The target is an ISKra4 family transposase from the Terrabacteria group, or possibly one domain of it.

Target sequence: MGCAKQMVWLSGLLPFEQCAEVFERIGGRLIPASSIWRQTQQYGERLQAWVEHERAQVKPERVQVGDAAHDHHQRKGVSIDGGMVNIRGEGWKEIKAGAVFDVEIHLERDPRTGELSDYAHGVNITYTAVLGTVTEFAPALWALAVAHDVPSAAESSVTADGAEWIWALAPDYFPDSVQIVDWYHATQHLAQAAHALCPDDDARAHTWYRQRLDDLFAGLIDRITRPLDQAGLTDQSRYFHVHQRRMQYHEFRENGYPIGSGTIESGIKQFKARLSAAGMRWSRPGAHRMLILRGAVLGHDFDRLWRLAA

Starting minibinder: SIEEFILTLTENEFMDIYMEGKNILDDIKDEMIENGVDQDLIYDISYIMFLFDYKMDNLYKYYKEEKKKQ

A model of the two together, with the target as the first chain:
């Protein structure tokens, strides 16, 4: 095993300067960050070509319904999120990210009540991301989902924020998946609605927000939209009207679907953080290669892909 | 003033501050969830995250309008 494999693998986890520090402290070797960067770019170019070739081989047709393909995990999840990366000469640009995972039900203590209850958790999480449009992202997400048997799963869910492009994509690619607006993103929109109702009275806005959180969790969306509609706040109420069927959080949790937050959200955040730290700037090709590399490393696919690129 | 200060920044510098603030608040939320902090406090962080986004978005709109005049 050559030093190059270790350099490239580690660069998918840590900024290049921190990689250099690790090699010095642990390996007793002085390897400049620029050398680690160069190895990563050389391998990343080959990796990108291979991954894009694999994606092109995946048929665009949808698999509608079937038995769970090959394991005891009968439920699959997809999570979609966005992020920002600074591209040298272009400024801050959006990336689109997705995660695919198995869903397990774990008995855990409710932190509010102290009672034991079942919670859905994402495990065996794999990632993909692109710097670009939904037209570029959708095939990448589809290829990942197919590789992990999402279309053939007995049950599946898609969890994301309320962005229109996500929910335009979901019916085409995941027609049988339960659609869920991420709980914490929905609470932020509830806060926005509360502020719009009471723009000059923060205490009253916060009180309304806290009162409506129970209604939101219960899926009683008319209790949120009715006051907003009566106040003429159509932009705020439309968000809740449009997503009402994706906001049945109590029902989703009772049926064993993850509603957001926890391990799944943290993993997508860590995936994106490699490129988004303060002061980081990327060439466009470098950012794209790093997205592919980081997906391979975090998805435990790096060793396979290293052998293929050799 | 805050409005005067942001006009001294490049757009990249403004967005760096905005993104770092979002990341800090998101990190705080995640730590509170992981450590089993009272849900009422976690929901207060969600409200603060909205307020941060709201204020920064308004400042960004102001920034873009003022930069067009130059």
């Amino acid at each position: 095993m050559g030093c190059a494999k270790q350099m490239v693998w580690l660069s998918g986890l840590l900024p290049f300067e921190q990689c250099a520090e690790v090699f010095e402290r642990i390996g007793g070797r002085l390897i400049p960050a620029s050398s680690i960067w160069r190895q990563t770019q050389q391998y990343g170019e080959r990796l990108q070509a291979w991954v894009e070739h694999e994606r092109a081989q995946v048929k665009p047709e949808r698999v509608q319904v079937g038995d769970a393909a090959h394991d005891h995990h009968q439920r699959k999840g997809v999570s979609i999120d966005g992020g920002m990366v600074n591209i040298r000469g272009e400024g801050w640009k959006e990336i689109k990210a997705g995660a695919v995972f198995d869903v397990e039900i774990h008995l855990e203590r409710d932190p509010r009540t102290g009672e034991l209850s079942d919670y859905a958790h994402g495990v065996n999480i794999t990632y993909t991301a692109v710097l670009g449009t939904v037209t570029e992202f959708a095939p990448a997400l589809w290829a990942l989902a197919v590789a992990h048997d999402v279309p053939s799963a007995a049950e599946s869910s898609v969890t994301a924020d309320g962005a229109e492009w996500i929910w335009a994509l979901a019916p085409d690619y995941f027609p049988d998946s339960v659609q869920i607006v991420d709980w914490y993103h929905a609470t932020q929109h509830l806060a926005q609605a509360a502020h719009a109702l009471c723009p000059d009275d923060d205490a009253r806005a916060h009180t309304w927000y806290r009162q409506r959180l129970d209604d939101l969790f219960a899926g009683l969306i008319d209790r949120i939209t009715r006051p907003l509609d009566q106040a003429g706040l159509t932009d705020q109420s439309r968000y809740f009207h449009v997503h009402q069927r994706r906001m049945q959080y109590h029902e989703f949790r009772e049926n064993g679907y993850p509603i957001g937050s926890g391990t799944i959200e943290s993993g997508i955040k860590q995936f994106k953080a490699r490129l988004s730290a303060a002061g980081m700037r990327w060439s466009r090709p470098g950012a794209h290669r790093m997205l592919i590399l980081r997906g391979a490393v975090l998805g435990h696919d790096f060793d396979r892909l290293w052998r293929l690129a050799a | 003033s805050i409005e005067e200060f942001i006009l001294t920044l490049t757009e990249n510098e403004f967005m760096d501050i905005y993104m770092e603030g979002k990341n800090i608040l998101d990190d705080i939320k995640d730590e509170m969830i992981e450590n089993g902090v009272d849900q009422d406090l976690i929901y207060d962080i969600s409200y603060i995250m909205f307020l941060f986004d709201y204020k920064m978005d308004n400042l960004y709109k102001y920034y873009k309008e003022e930069k067009k005049k130059q």

All structures and outcomes here were computed, and none has been confirmed by experiment.

## Trial 1: D30E and D40T

Together, D30E and D40T gave a poorer predicted binder than the starting design. In the binder's second helix, Asp30 had formed a salt bridge with the target's Lys269 while lying near the like-charged Glu265. In its third helix, Asp40 had paired with the target's Arg210, a salt bridge that threonine cannot make. The variant could not be placed reliably, and neither swap can be blamed alone.

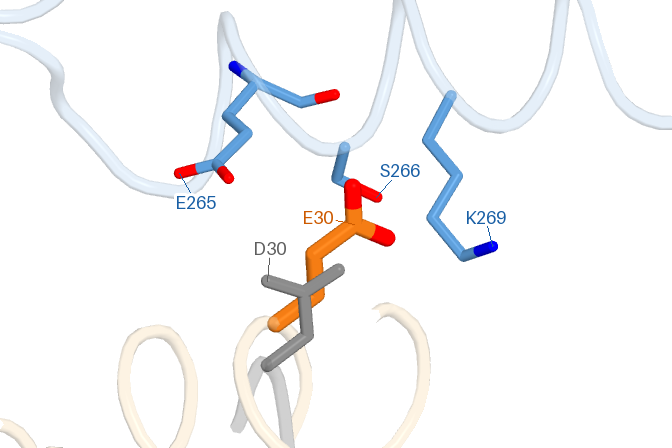
D30E near the target's Glu265, Ser266 and Lys269, with the old side chain in gray, the new one in orange and target residues in blue. Here and below, any dashes link polar atoms that lie close in one sampled model; the discussion ignores those that don't recur across predictions.

## Trial 2: D27V and D44S

Predicted binding was much weaker with D27V and D44S. The binder's Asp27 had made a salt bridge to the target's Lys269, while Asp44 had made one to Arg210 and hydrogen-bonded to His206. No dependable binding mode emerged. Removing acids that faced basic target residues is a plausible cause, though their separate costs are unknown.

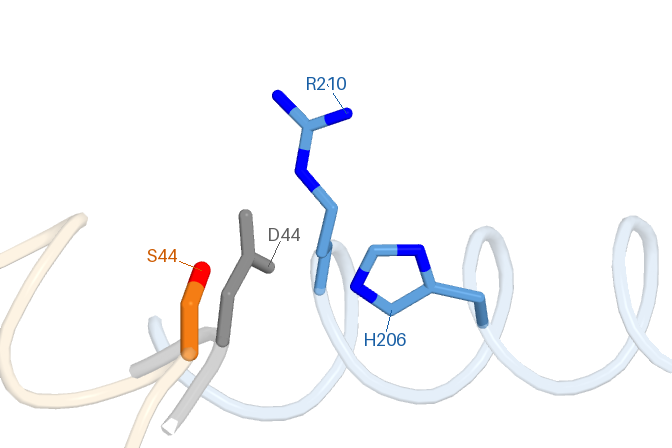
D44S beside the target's His206 and Arg210.

## Trial 3: D40L and Y54R

The pair D40L and Y54R weakened predicted binding. Leucine gave up the charge that had matched the target's Arg210, and arginine replaced an aromatic ring in the binder's third helix that had rested against the target's His195. Either loss could have mattered, and the modelled complex was too uncertain to say more.

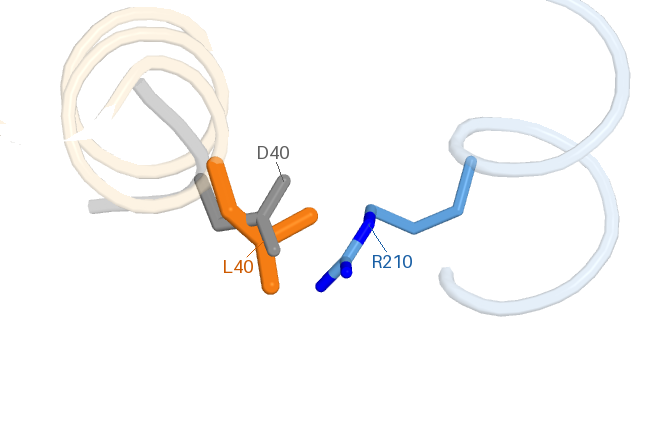
D40L next to the target's Arg210.

## Trial 4: Y47N

Y47N made a poorer predicted binder. Tyr47, midway along the binder's third helix, had lain against the target's Ala191, His206 and Tyr209. Asparagine is shorter and more polar, so it probably could not cover that surface, although the variant's position on the target was unresolved.

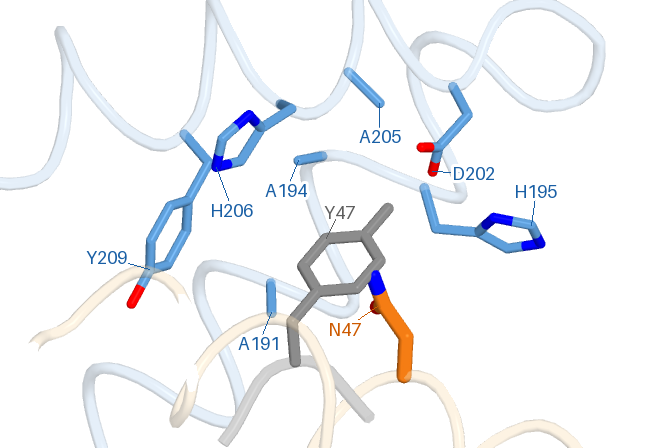
Y47N among target residues including Ala191, His206 and Tyr209.

## Trial 5: Y54I

With Y54I, predicted binding was far weaker, and the starting design remained the best design so far. The binder's Tyr54 had contacted only the target's His195, and the variant had no trustworthy placement. A flat ring may suit that histidine better than a branched aliphatic group does, but so limited a contact does not fully explain the size of the drop.

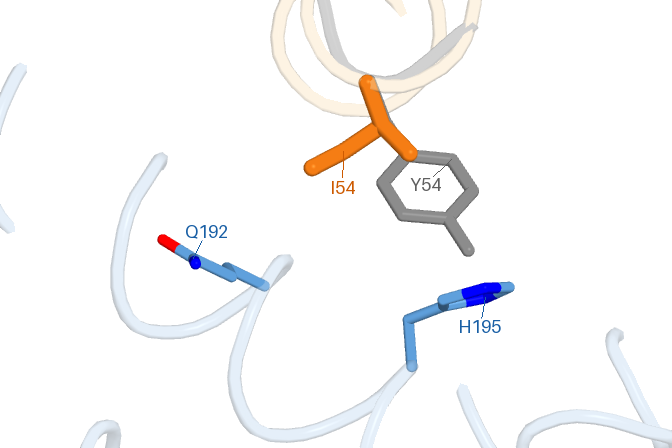
Y54I laid onto the earlier design's pose, near the target's Gln192 and His195.

## Trial 6: D26E and K29F

Combining D26E and K29F produced a better predicted binder, and both swaps were carried forward. In the binder's second helix, Asp26 had formed a salt bridge with the target's Lys269, which Glu26 only grazed. Phe29 gave up the lysine's salt bridge to the target's Glu265 but kept its contact with Tyr184, now ring against ring.

Elsewhere, the binder's Tyr43 gained hydrogen bonds to the target's Trp183 and the backbone of Pro111, and Gln39 reached Gly114. The binder's Ile42 and Met49 lost contact with Tyr184 and Gln188, respectively. Aromatic packing may have outweighed the lost charge pairs, but this trial did not separate the swaps.

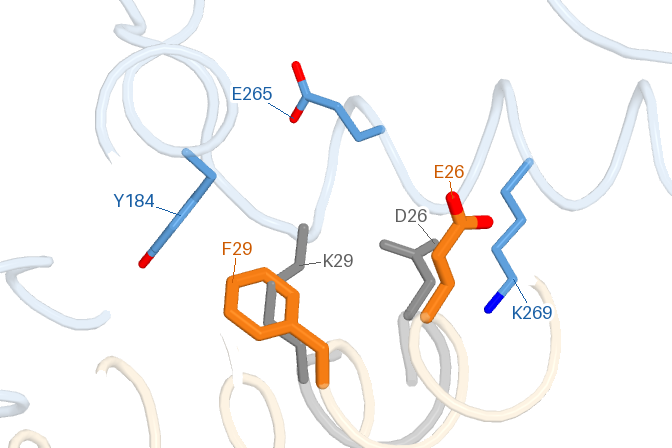
D26E and K29F with the target's Tyr184, Glu265 and Lys269.

## Trial 7: D30Y

D30Y made predicted binding much stronger and became part of the best design so far. The binder traded Asp30's salt bridge with Lys269 for a tyrosine lying across the target's Glu265 and Ser266, and its Glu34 came into contact with Gly262. The ring probably helped by covering more surface without putting a negative charge beside Glu265.

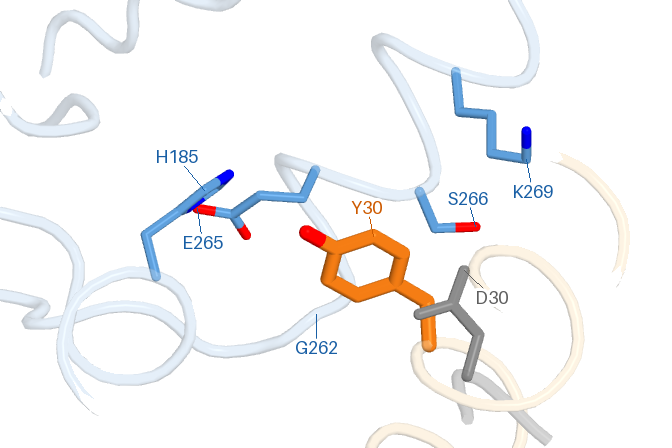
D30Y near the target's Gly262, Glu265, Ser266 and Lys269.

## Trial 8: L51T

L51T yielded a much poorer predicted binder. Leu51, in the binder's third helix, had only brushed the target's His195, and threonine made no consistent contact. The whole binder shifted: Met15, Glu26 and Asp40 lost their packing with the target's Trp92, Lys269 and Arg210, while Phe29, Tyr30 and Gln39 found new partners in Gln188, His185 and Leu213. Leucine may support the binder's own fold, since threonine is more polar and less suited to a helix.

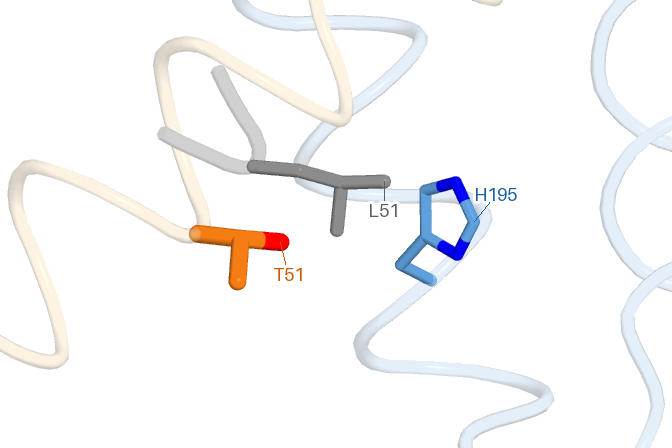
L51T near the target's His195.

## Trial 9: Y30T

Predicted binding weakened with Y30T. Threonine touched the target's Ser266 and Lys269 but missed Glu265, and the binder's Glu26 and Glu34 lost contact with Lys269 and Gly262. Because threonine is also uncharged, the result suggests that tyrosine contributed through its size and flat surface, beyond simply removing an acid.

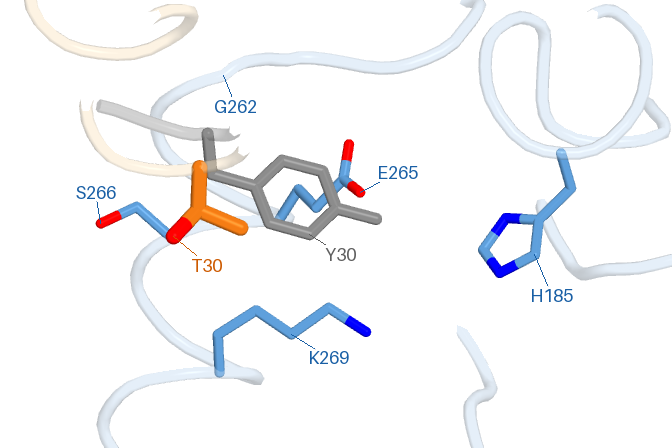
Y30T with the target's Gly262, Glu265, Ser266 and Lys269.

## Trial 10: S46V

The S46V variant was a better predicted binder, and the swap was kept. Ser46, in the binder's third helix, had hydrogen-bonded to the target's Thr187, whereas valine nestled against both Thr187 and Gln188. The binder's Gln39 also gained contact with Arg112, while Glu34 left Gly262. Filling this space against the carbon atoms of polar side chains was apparently worth more than the hydrogen bond.

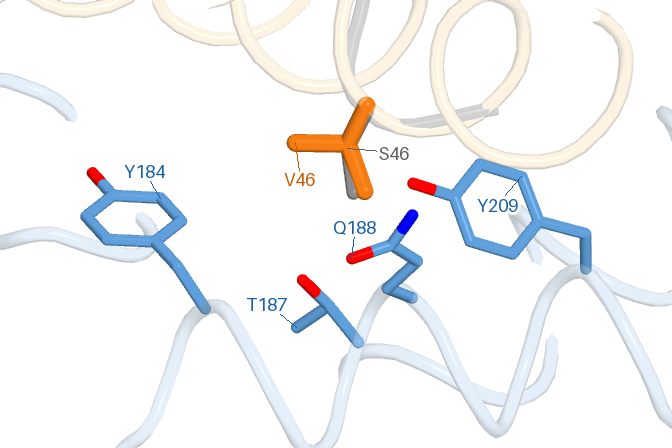
V46 replacing serine in the S46V swap, beside the target's Tyr184, Thr187, Gln188 and Tyr209.

## Trial 11: V46L

V46L left predicted binding about the same, so valine stayed. Leucine kept the contact with the target's Gln188 but leaned on Tyr184 instead of Thr187. The binder's Tyr43 moved from Arg112 to Arg210, and Gln39 and Ile42 lost contact with Pro111 and Tyr184. The site seems to accept either nonpolar side chain, with no reward for extra bulk.

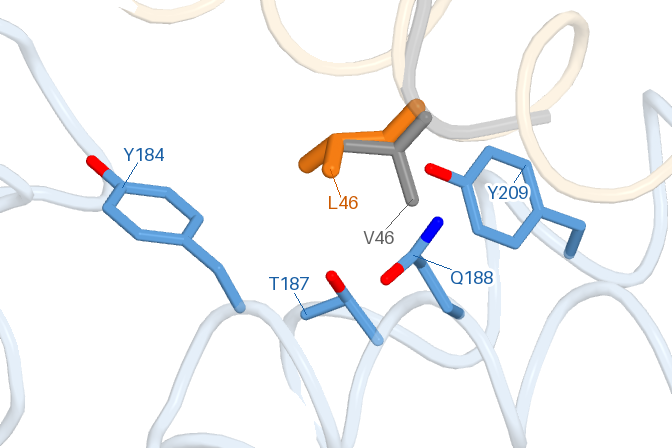
V46L among the target's Tyr184, Thr187, Gln188 and Tyr209.

## Trial 12: F29V

F29V was a poorer predicted binder than the best design so far. Phenylalanine had reached the target's Tyr184, but valine held no lasting contact, and the binder's Gln39 lost touch with Arg112. Both side chains are hydrophobic, so length or ring shape was probably what counted.

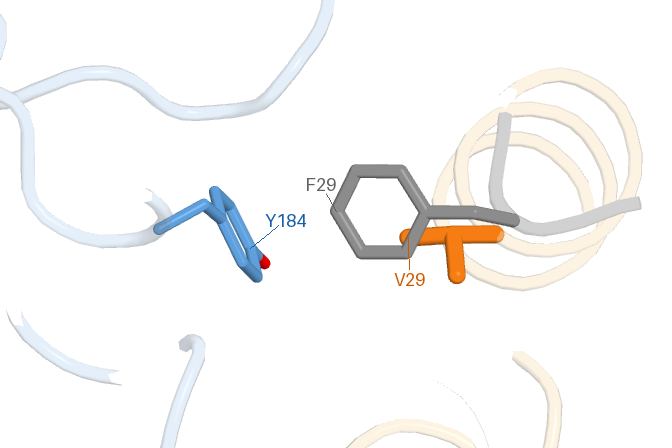
F29V opposite the target's Tyr184.

## Trial 13: N23L

Predicted binding hardly changed with N23L, which was not kept. In the binder's second helix, asparagine and leucine alike only skimmed the target's Lys269 and Ser276, likely leaving little for a hydrophobic group to bury. The binder's Asn12, Met15 and Tyr43 lost contact with Asn86, Trp92 and Arg112, respectively, at no evident cost.

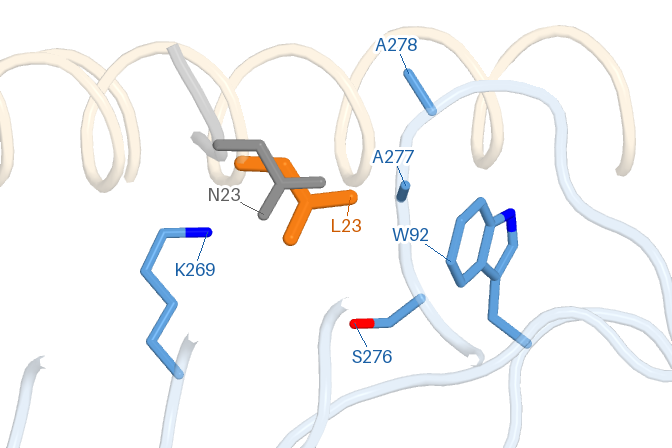
N23L near target residues including Trp92, Lys269 and Ser276.

## Trial 14: E26D and Y30P

Making E26D and Y30P together weakened predicted binding. The shorter Asp26 scarcely reached the target's Lys269. Tyr30 had by now spanned the target's Gly262, Glu265, Ser266 and Lys269, and proline retained only Lys269. The binder's Asn12, Met15 and Asp40 also lost interactions, though Tyr43 gained one with Arg210. Losing the ring and putting proline within a helix are likely liabilities, but the two swaps were not separated.

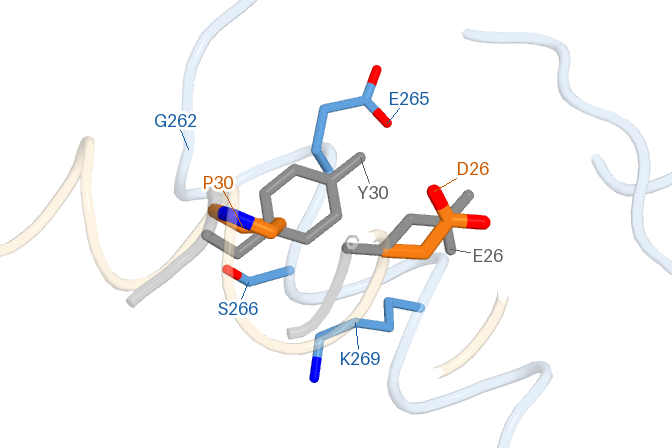
Y30P and E26D with the target's Gly262, Glu265, Ser266 and Lys269.

## Trial 15: Y43L

Y43L was neither a better nor a poorer predicted binder, and tyrosine stayed. Leucine, in the binder's third helix, lost the hydrogen bonds to the target's Pro111 and Trp183 and the packing with Arg112, Trp183 and Tyr209. It kept contact with Tyr184 and Leu213, added Thr187, and preserved the backbone hydrogen bond to Tyr209. The binder's Gln39 gained a hydrogen bond to Tyr184, while Asn12 lost its bond to Asn86. Hydrophobic filling may therefore matter more here than the hydroxyl.

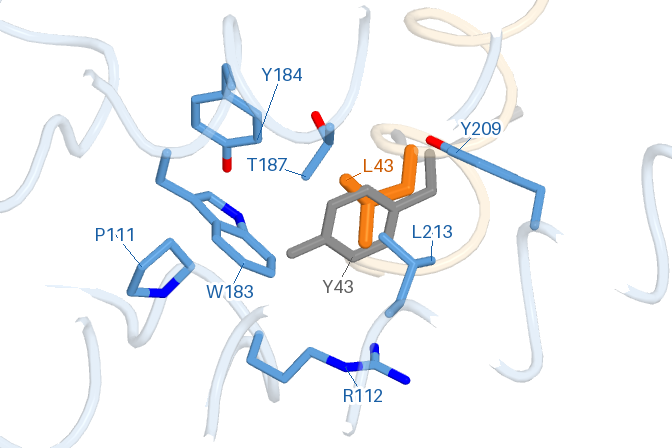
Y43L among target residues including Pro111, Trp183, Tyr184, Tyr209 and Leu213.

## Trial 16: I33Q

With I33Q, predicted binding was essentially unchanged, and isoleucine was retained. Glutamine, in the binder's second helix, still lay against the target's Tyr184 and added a hydrogen bond to it. That gain may have been offset as the binder's Gln39 and Ile42 lost contact with Arg112 and Tyr184.

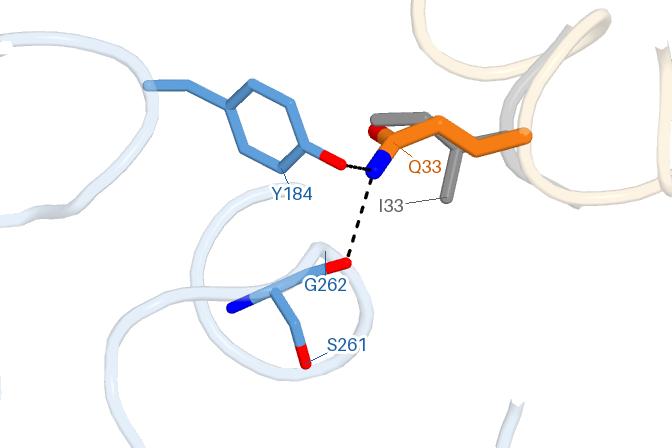
I33Q near the target's Tyr184, Ser261 and Gly262.

## What the predictions favor

The best design overall carried D26E, K29F, D30Y and S46V. It was a far better predicted binder than the starting design, with a confidently modelled interface.

Final sequence: SIEEFILTLTENEFMDIYMEGKNILEDIFYEMIENGVDQDLIYDIVYIMFLFDYKMDNLYKYYKEEKKKQ

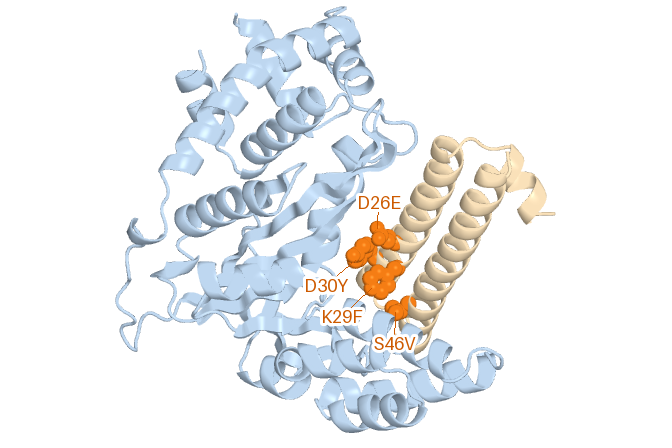
The final complex, with the target in pale blue, the binder in pale orange and side chains that differ from the start as orange spheres.

The predictions favor broad side-chain coverage of the target's helices. On the binder, that means tyrosine at 30 across Gly262 to Lys269, phenylalanine at 29 against Tyr184, and valine or leucine at 46 beside Gln188. They also favor retaining Tyr47 against Ala191, His206 and Tyr209, Tyr54 against His195, and Leu51 despite its marginal contact. There is latitude at binder positions 23, 33 and 43.

Binder acids facing the target's Lys269 (Asp27) and Arg210 (Asp40 and Asp44) look worth keeping, although they were changed only in paired swaps. The binder's Asn12, Met15, Asp16 and Met19, which meet the patch around the target's Asn86 and Trp92, went untested, as did Phe50 near His195. The changes to avoid, on these predictions, are shrinking the aromatics at 29, 30 and 47, replacing the ring at 54, putting threonine at 51 and, less certainly, placing proline in the second helix.